# A minibinder for the type 1 periplasmic binding fold superfamily protein of Owenweeksia hongkongensis

Target sequence: MRGLFIIIVFSSLFSCSKDEDQLSEVPSLELISIGPNSVVQFEDSVVIRLAYEDGDGDLGGFPADSVNLFVVDNRNGVPFEFRIQELVPGGAEVPIKGTLSITLQNLFLTGNGSQENATFNIYAYDRAGNKSNVVKTPGVTVLE

Starting binder: ELEFDIDVQPYGGDTWSWVRVRKNRREWYLIYRQRRDDPEPELVEIREPGSGRPLSLEEFLAAILA

This is the structural model for those sequences.
Amino acid sequence: MRGLFIIIVFSSLFSCSKDEDQLSEVPSLELISIGPNSVVQFEDSVVIRLAYEDGDGDLGGFPADSVNLFVVDNRNGVPFEFRIQELVPGGAEVPIKGTLSITLQNLFLTGNGSQENATFNIYAYDRAGNKSNVVKTPGVTVLE
Amino acid sequence: ELEFDIDVQPYGGDTWSWVRVRKNRREWYLIYRQRRDDPEPELVEIREPGSGRPLSLEEFLAAILA
């Protein structure tokens, strides 16, 4: 009877220690650049460059056929939607970092004026459903 | 440390794109084809600059996971 009780307690301790093998980190984004500083509506594109870090390499790839990167236009709350593909084939969990280069096309004036200041909120999801921190860009002037 | 530089394409586009992978002093390019009617970019080719041929997926995985 003594040995059965010890086994039960020991099993509980093993369950509690599994978290040390979890490399699931919230993906981290940092703005490198956004440009150009001004764009002509419908003609010019904006390029956003971000540094990212993901401790378990699960940025991208899931869910299947779904967007996982969002660039929200703060003028109207409308997202540009992107999909980052699976980066490490075969599902290996390794720390990754690097850059994301994002091109926004077809920007336009949302109101009646001849120019606007556009900022963007940017975030991504990993395969575990963790949301990154939100990056807010400096303004880009959208011209008529 | 394993670095991926990703050229992110709009969902639903019809385009070519690439991902640059760097580890130590080596680099590779993963070349993707995104078709208008297929939401998932397809890995088409893996190149190591200076090599005379593309790598297989197995060769690439062995190199980055070593």

All structures and binding changes here came from computer predictions, not from experiments.

## The paired strand and its flanks

The first trial, Glu3Ala + Asp7Met + Glu40Ala, sent computed binding sharply down. Met7 packed on the target's Ser101, but Ala3 only grazed its Lys97, and Ala40 gave up a salt bridge to its Arg83. The binder's Leu2 also lost backbone pairing with Lys97. No single loss could be blamed.

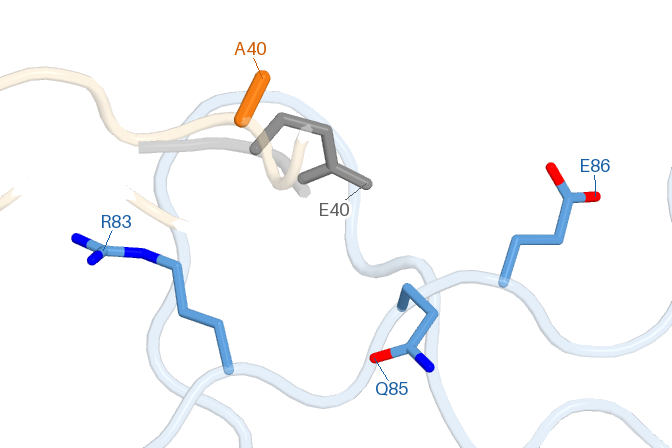
Glu40Ala near target Arg83, Gln85 and Glu86, with the old side chain gray, the new one orange and target residues blue. Each close-up shows one of several predicted models, with close polar atoms joined by dashes; some don't hold up in repeat predictions, and the text doesn't count them.

With Glu1Met + Gln9Arg, computed binding again fell steeply. Glu1 had formed a salt bridge with the target's Lys97, while Gln9 had brushed its Phe82 and Arg83. The variant could not be placed reliably, so its contacts offered no explanation.

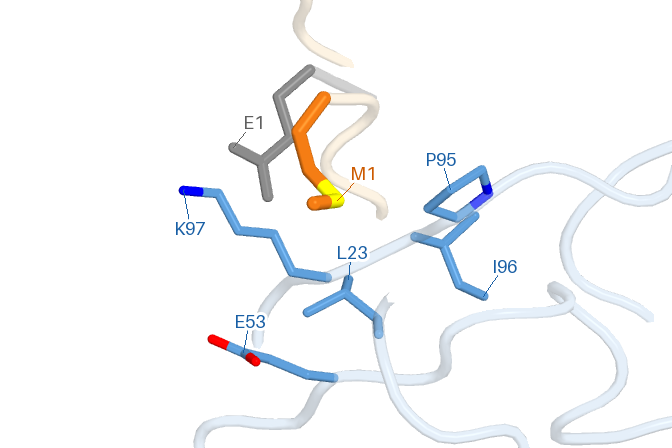
Glu1Met near target Pro95, Ile96 and Lys97.

Tyr32Val + Leu57Ala also drove computed binding far down. Tyr32 had rested on the target's Gln85 and Leu57 on its Pro89. Neither shorter replacement kept a steady contact, and the binder shifted, suggesting that this target loop helped seat it.

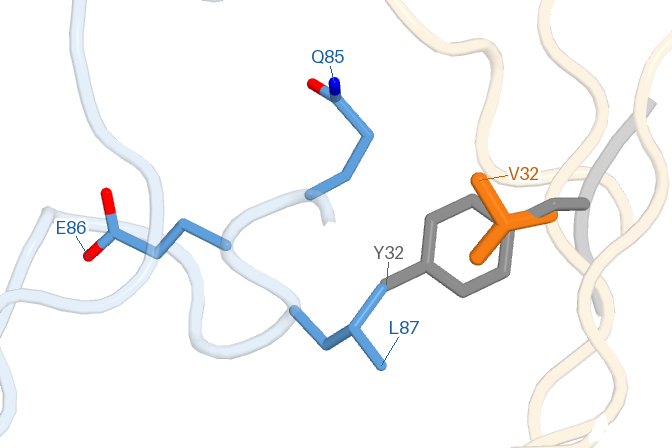
Tyr32Val near target Gln85, Glu86 and Leu87.

Computed binding went up with Phe4Val + Val8Ile, which became the parent sequence. Val4 kept the target's Leu87 and Ile96 but let go of Val88. Ile8 held target Phe82 and Ile84 while losing Leu69, Leu100 and Ile102. Reduced packing hardly explains a gain, though valine and isoleucine both suit a β-strand, and these positions lay in the strand paired with the target.

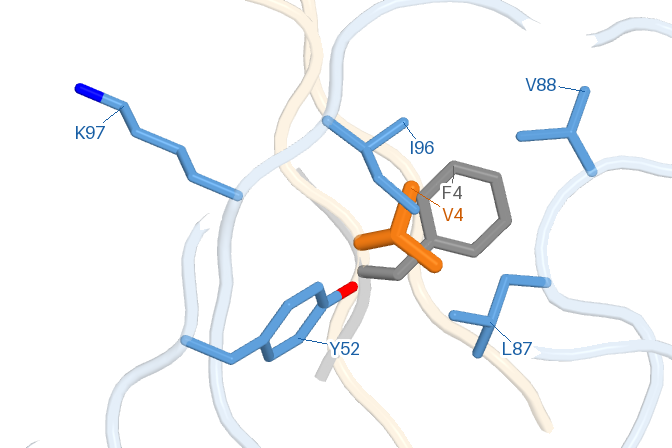
Phe4Val among target Tyr52, Leu87, Val88 and Ile96.

Asp7Lys + Ile8Val + Ile64Val brought computed binding down. Lys7 only skimmed the target's Ser101, where Asp7 had packed, and Val64 lost a faint touch on its Val88. Val8 regained target Leu69, Leu100 and Ile102, so broader contact there did not guarantee a better design.

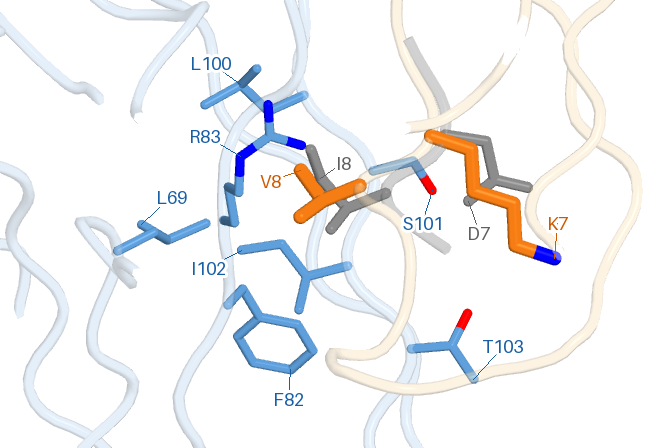
Ile8Val and Asp7Lys near target Phe82, Leu100, Ser101 and Ile102.

## Around target Phe82 and Leu87

Gln9Ser + Thr15Leu + Val19Leu raised computed binding and was carried forward. Where Gln9 and Thr15 had made no steady contact, Ser9 hydrogen-bonded to the target's Thr103 and Leu15 lay against its Phe82, a natural hydrophobic partner. Leu19 only brushed target Leu87. The binder's Leu2 also gained backbone pairing with target Pro95, and any of these changes may have helped.

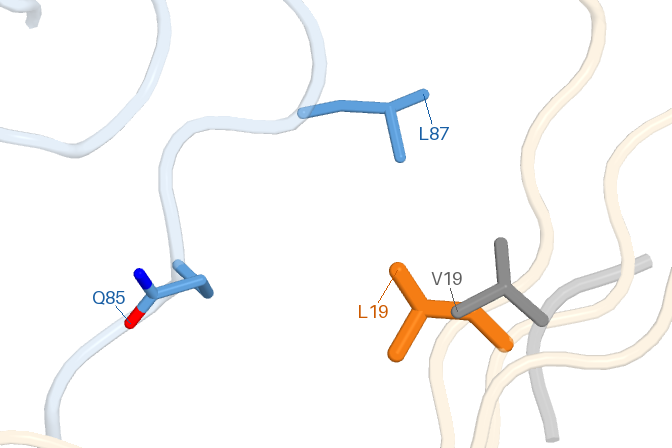
Val19Leu beside target Gln85 and Leu87.

Computed binding dropped with Leu2Phe + Leu15Gln + Glu40Asp. Phe2 traded the target's Val94 and Ile96 for Val88 and lost the Pro95 pairing. Polar Gln15 left target Phe82 for a hydrogen bond to the backbone of Arg83, and the shorter Asp40 lost the salt bridge to that arginine.

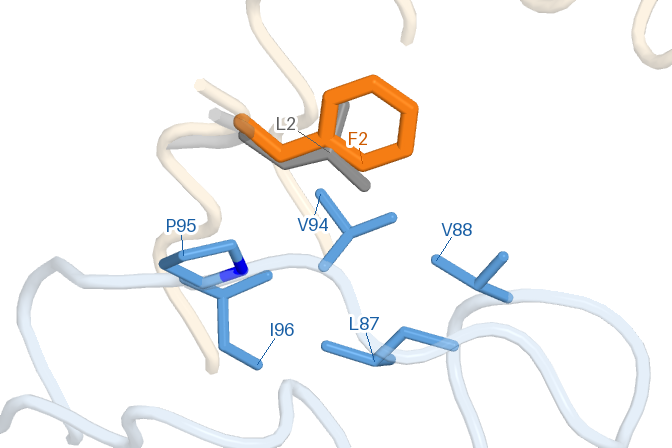
Leu2Phe near target Val88, Val94, Pro95 and Ile96.

Leu2Phe + Ser9Gly + Pro10Leu left computed binding about level, and the parent sequence stayed. Phe2 again lost the pairing with target Pro95, and Gly9 could not replace the serine's hydrogen bond, so neither seemed essential. Leu10 took up target Phe82 as the binder's Leu15 released it, perhaps compensating.

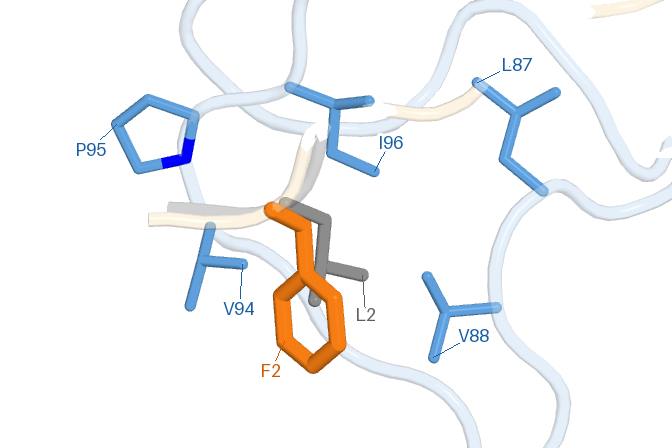
Leu2Phe near target Leu87, Val88, Val94 and Pro95.

Val4Ile + Leu15Thr + Leu19Ile lowered computed binding. Ile4 reproduced the valine's contacts and Ile19 packed on the target's Gln85, but Thr15 lost its Phe82. The binder's Val21 and Phe60 also came away from target Leu87.

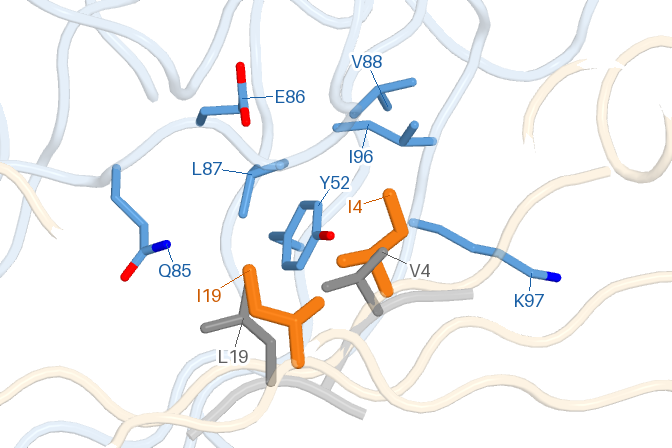
Val4Ile and Leu19Ile near target Tyr52, Gln85, Leu87 and Ile96.

For Val4Ile + Glu40Asp + Pro41Gly, computed binding held roughly steady, and nothing was kept. Asp40 retained the salt bridge to target Arg83 this time, while Gly41 lost the proline's packing on Arg83 and Gln85. Ile4 and the same Leu87 losses recurred without apparent cost, pointing to position 15 or 19 in the previous trial.

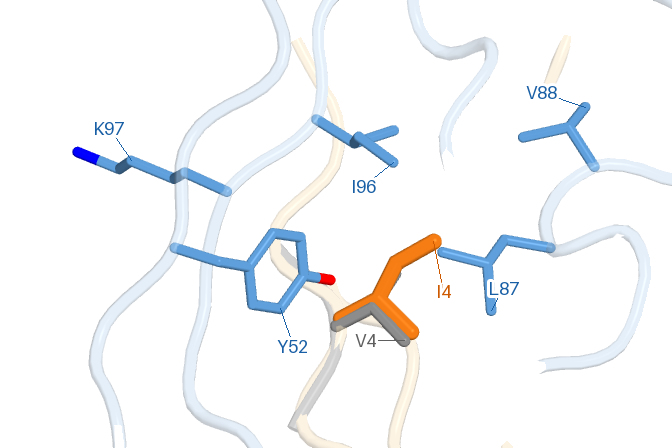
Val4Ile among target Tyr52, Leu87 and Ile96.

Computed binding went a long way down with Val4Phe + Ile6Val + Leu15Thr. Phe4 recovered the target's Val88, but the smaller Val6 exchanged target Tyr52 for Leu87, and Thr15 again lost Phe82. The binder's Leu2 slipped off target Val94 and Pro95, so the bulky ring may have unsettled the strand's end, though it was not tested alone.

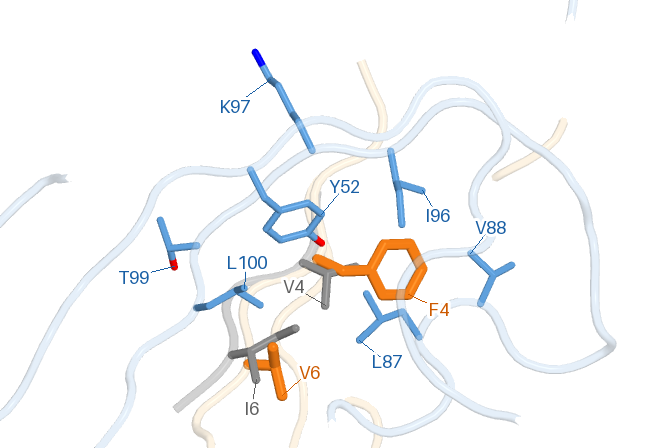
Val4Phe and Ile6Val near target Tyr52, Leu87, Val88 and Leu100.

## The ends of the paired strand

Ser9Asp + Leu30Ser took computed binding down. Asp9 lost the hydrogen bond to target Thr103, and Ser30 a light touch on target Leu87. Since glycine had been tolerated at position 9, the missing bond seemed an insufficient cause. The added charge, or a polar residue at position 30, may have mattered more.

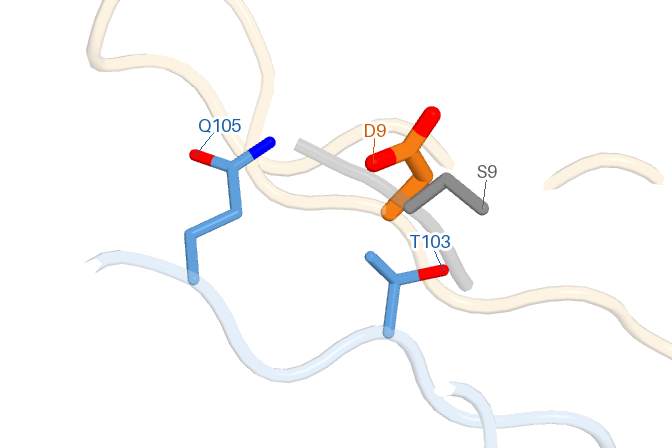
Ser9Asp beside target Thr103 and Gln105.

Glu1Met + Pro10Tyr made little difference to computed binding and was not retained. Met1 exchanged the salt bridge for packing along the target's Pro95, Ile96 and Lys97. Tyr10 covered target Glu81 and Phe82, the latter again released by the binder's Leu15. This cast suspicion on Gln9Arg in the second trial, although the parent sequence had since changed.

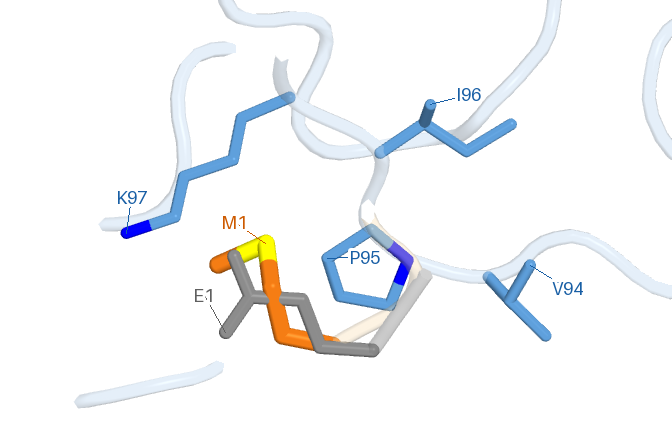
Glu1Met alongside target Pro95, Ile96 and Lys97.

A large fall in computed binding followed Ile8Leu + Pro10Ser + Val21Ala. Leu8 kept the target's Phe82 but lost Leu100, and Ala21 no longer reached its Leu87. Ser10 added hydrogen bonds to target Thr103 and Gln105, yet the binder shifted and its Ile6 left target Tyr52. The new polar bonds apparently could not offset the disturbed hydrophobic fit.

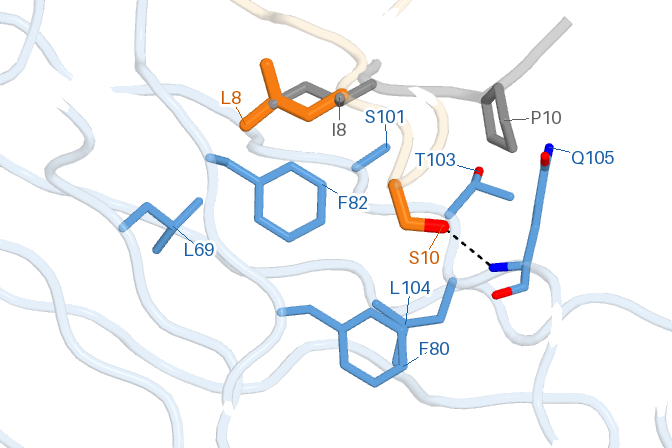
Ile8Leu and Pro10Ser near target Phe80, Phe82, Thr103 and Gln105.

## The target loop around Pro89

Leu30Ile + Asp38Ala + Leu57Arg moved computed binding up and became the parent sequence. Ile30 packed on the target's Pro89, whereas Leu30 had only brushed Leu87. Position 57, which by then had no steady contact, gained a salt bridge to target Glu86, and the binder's Tyr32 hydrogen-bonded to that glutamate's backbone. Position 38 made no steady contact either way. A firmer hold on this loop plausibly explained the gain, which came despite the binder's Glu40 losing its bridge to target Arg83.

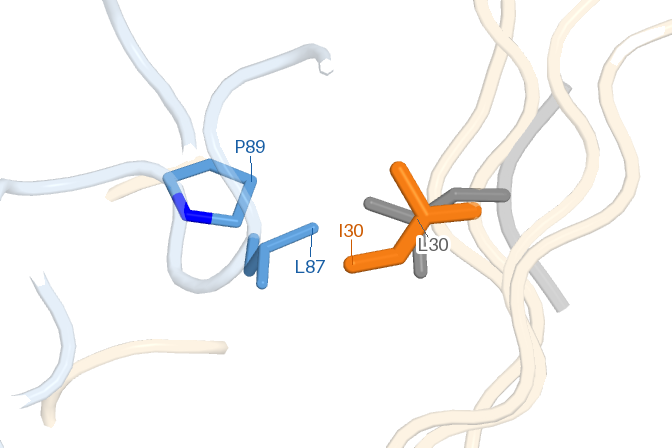
Leu30Ile near target Leu87 and Pro89.

With Glu1Met + Leu61Ala, computed binding was essentially unchanged, and the parent sequence stood. Met1 again swapped the salt bridge for packing on target Pro95, Ile96 and Lys97. Ala61 kept the target's Gly90 but lost Ala92, apparently a dispensable contact.

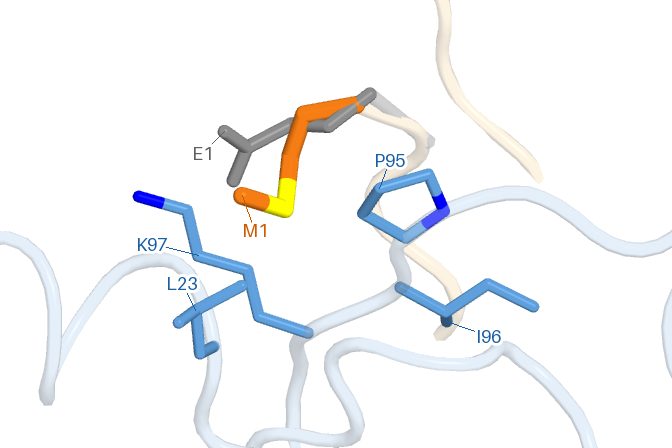
Glu1Met near target Leu23, Pro95, Ile96 and Lys97.

## The assembled interface

The best design carried Phe4Val + Val8Ile + Gln9Ser + Thr15Leu + Val19Leu + Leu30Ile + Asp38Ala + Leu57Arg. Its computed binding was far above that of the start, and its interface was predicted with confidence.

Final binder: ELEVDIDISPYGGDLWSWLRVRKNRREWYIIYRQRRDAPEPELVEIREPGSGRPLSREEFLAAILA

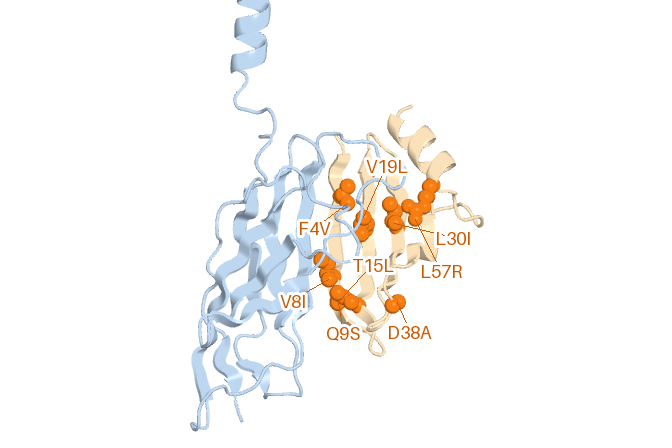
The whole final complex, with the target pale blue, the binder pale orange and side chains that differ from the start as orange spheres.

The predictions favored a binder strand paired backbone to backbone with the target from Pro95 to Thr103, carrying β-branched hydrophobic side chains. That meant valine or isoleucine at binder position 4 against target Ile96, Ile6 against Tyr52, Leu87 and Leu100, and Ile8 against Phe82 and Leu100. They also favored hydrophobic cover for target Phe82, supplied by the binder's Leu15 or perhaps by a large residue at position 10.

On the target's loop, the predictions preferred binder Tyr32 against Gln85 and Glu86, Leu19 on Leu87, Ile30 on Pro89, and a positive Arg57 facing Glu86. The salt bridges to target Lys97 and Arg83 appeared dispensable.

Designs fared worse with a charged residue at binder position 9, a polar one at 15 or 30, a return to phenylalanine at 4, valine or leucine in place of Ile8, or smaller side chains at 6, 21 or 32. Because substitutions always came in groups, each of these preferences remains an inference.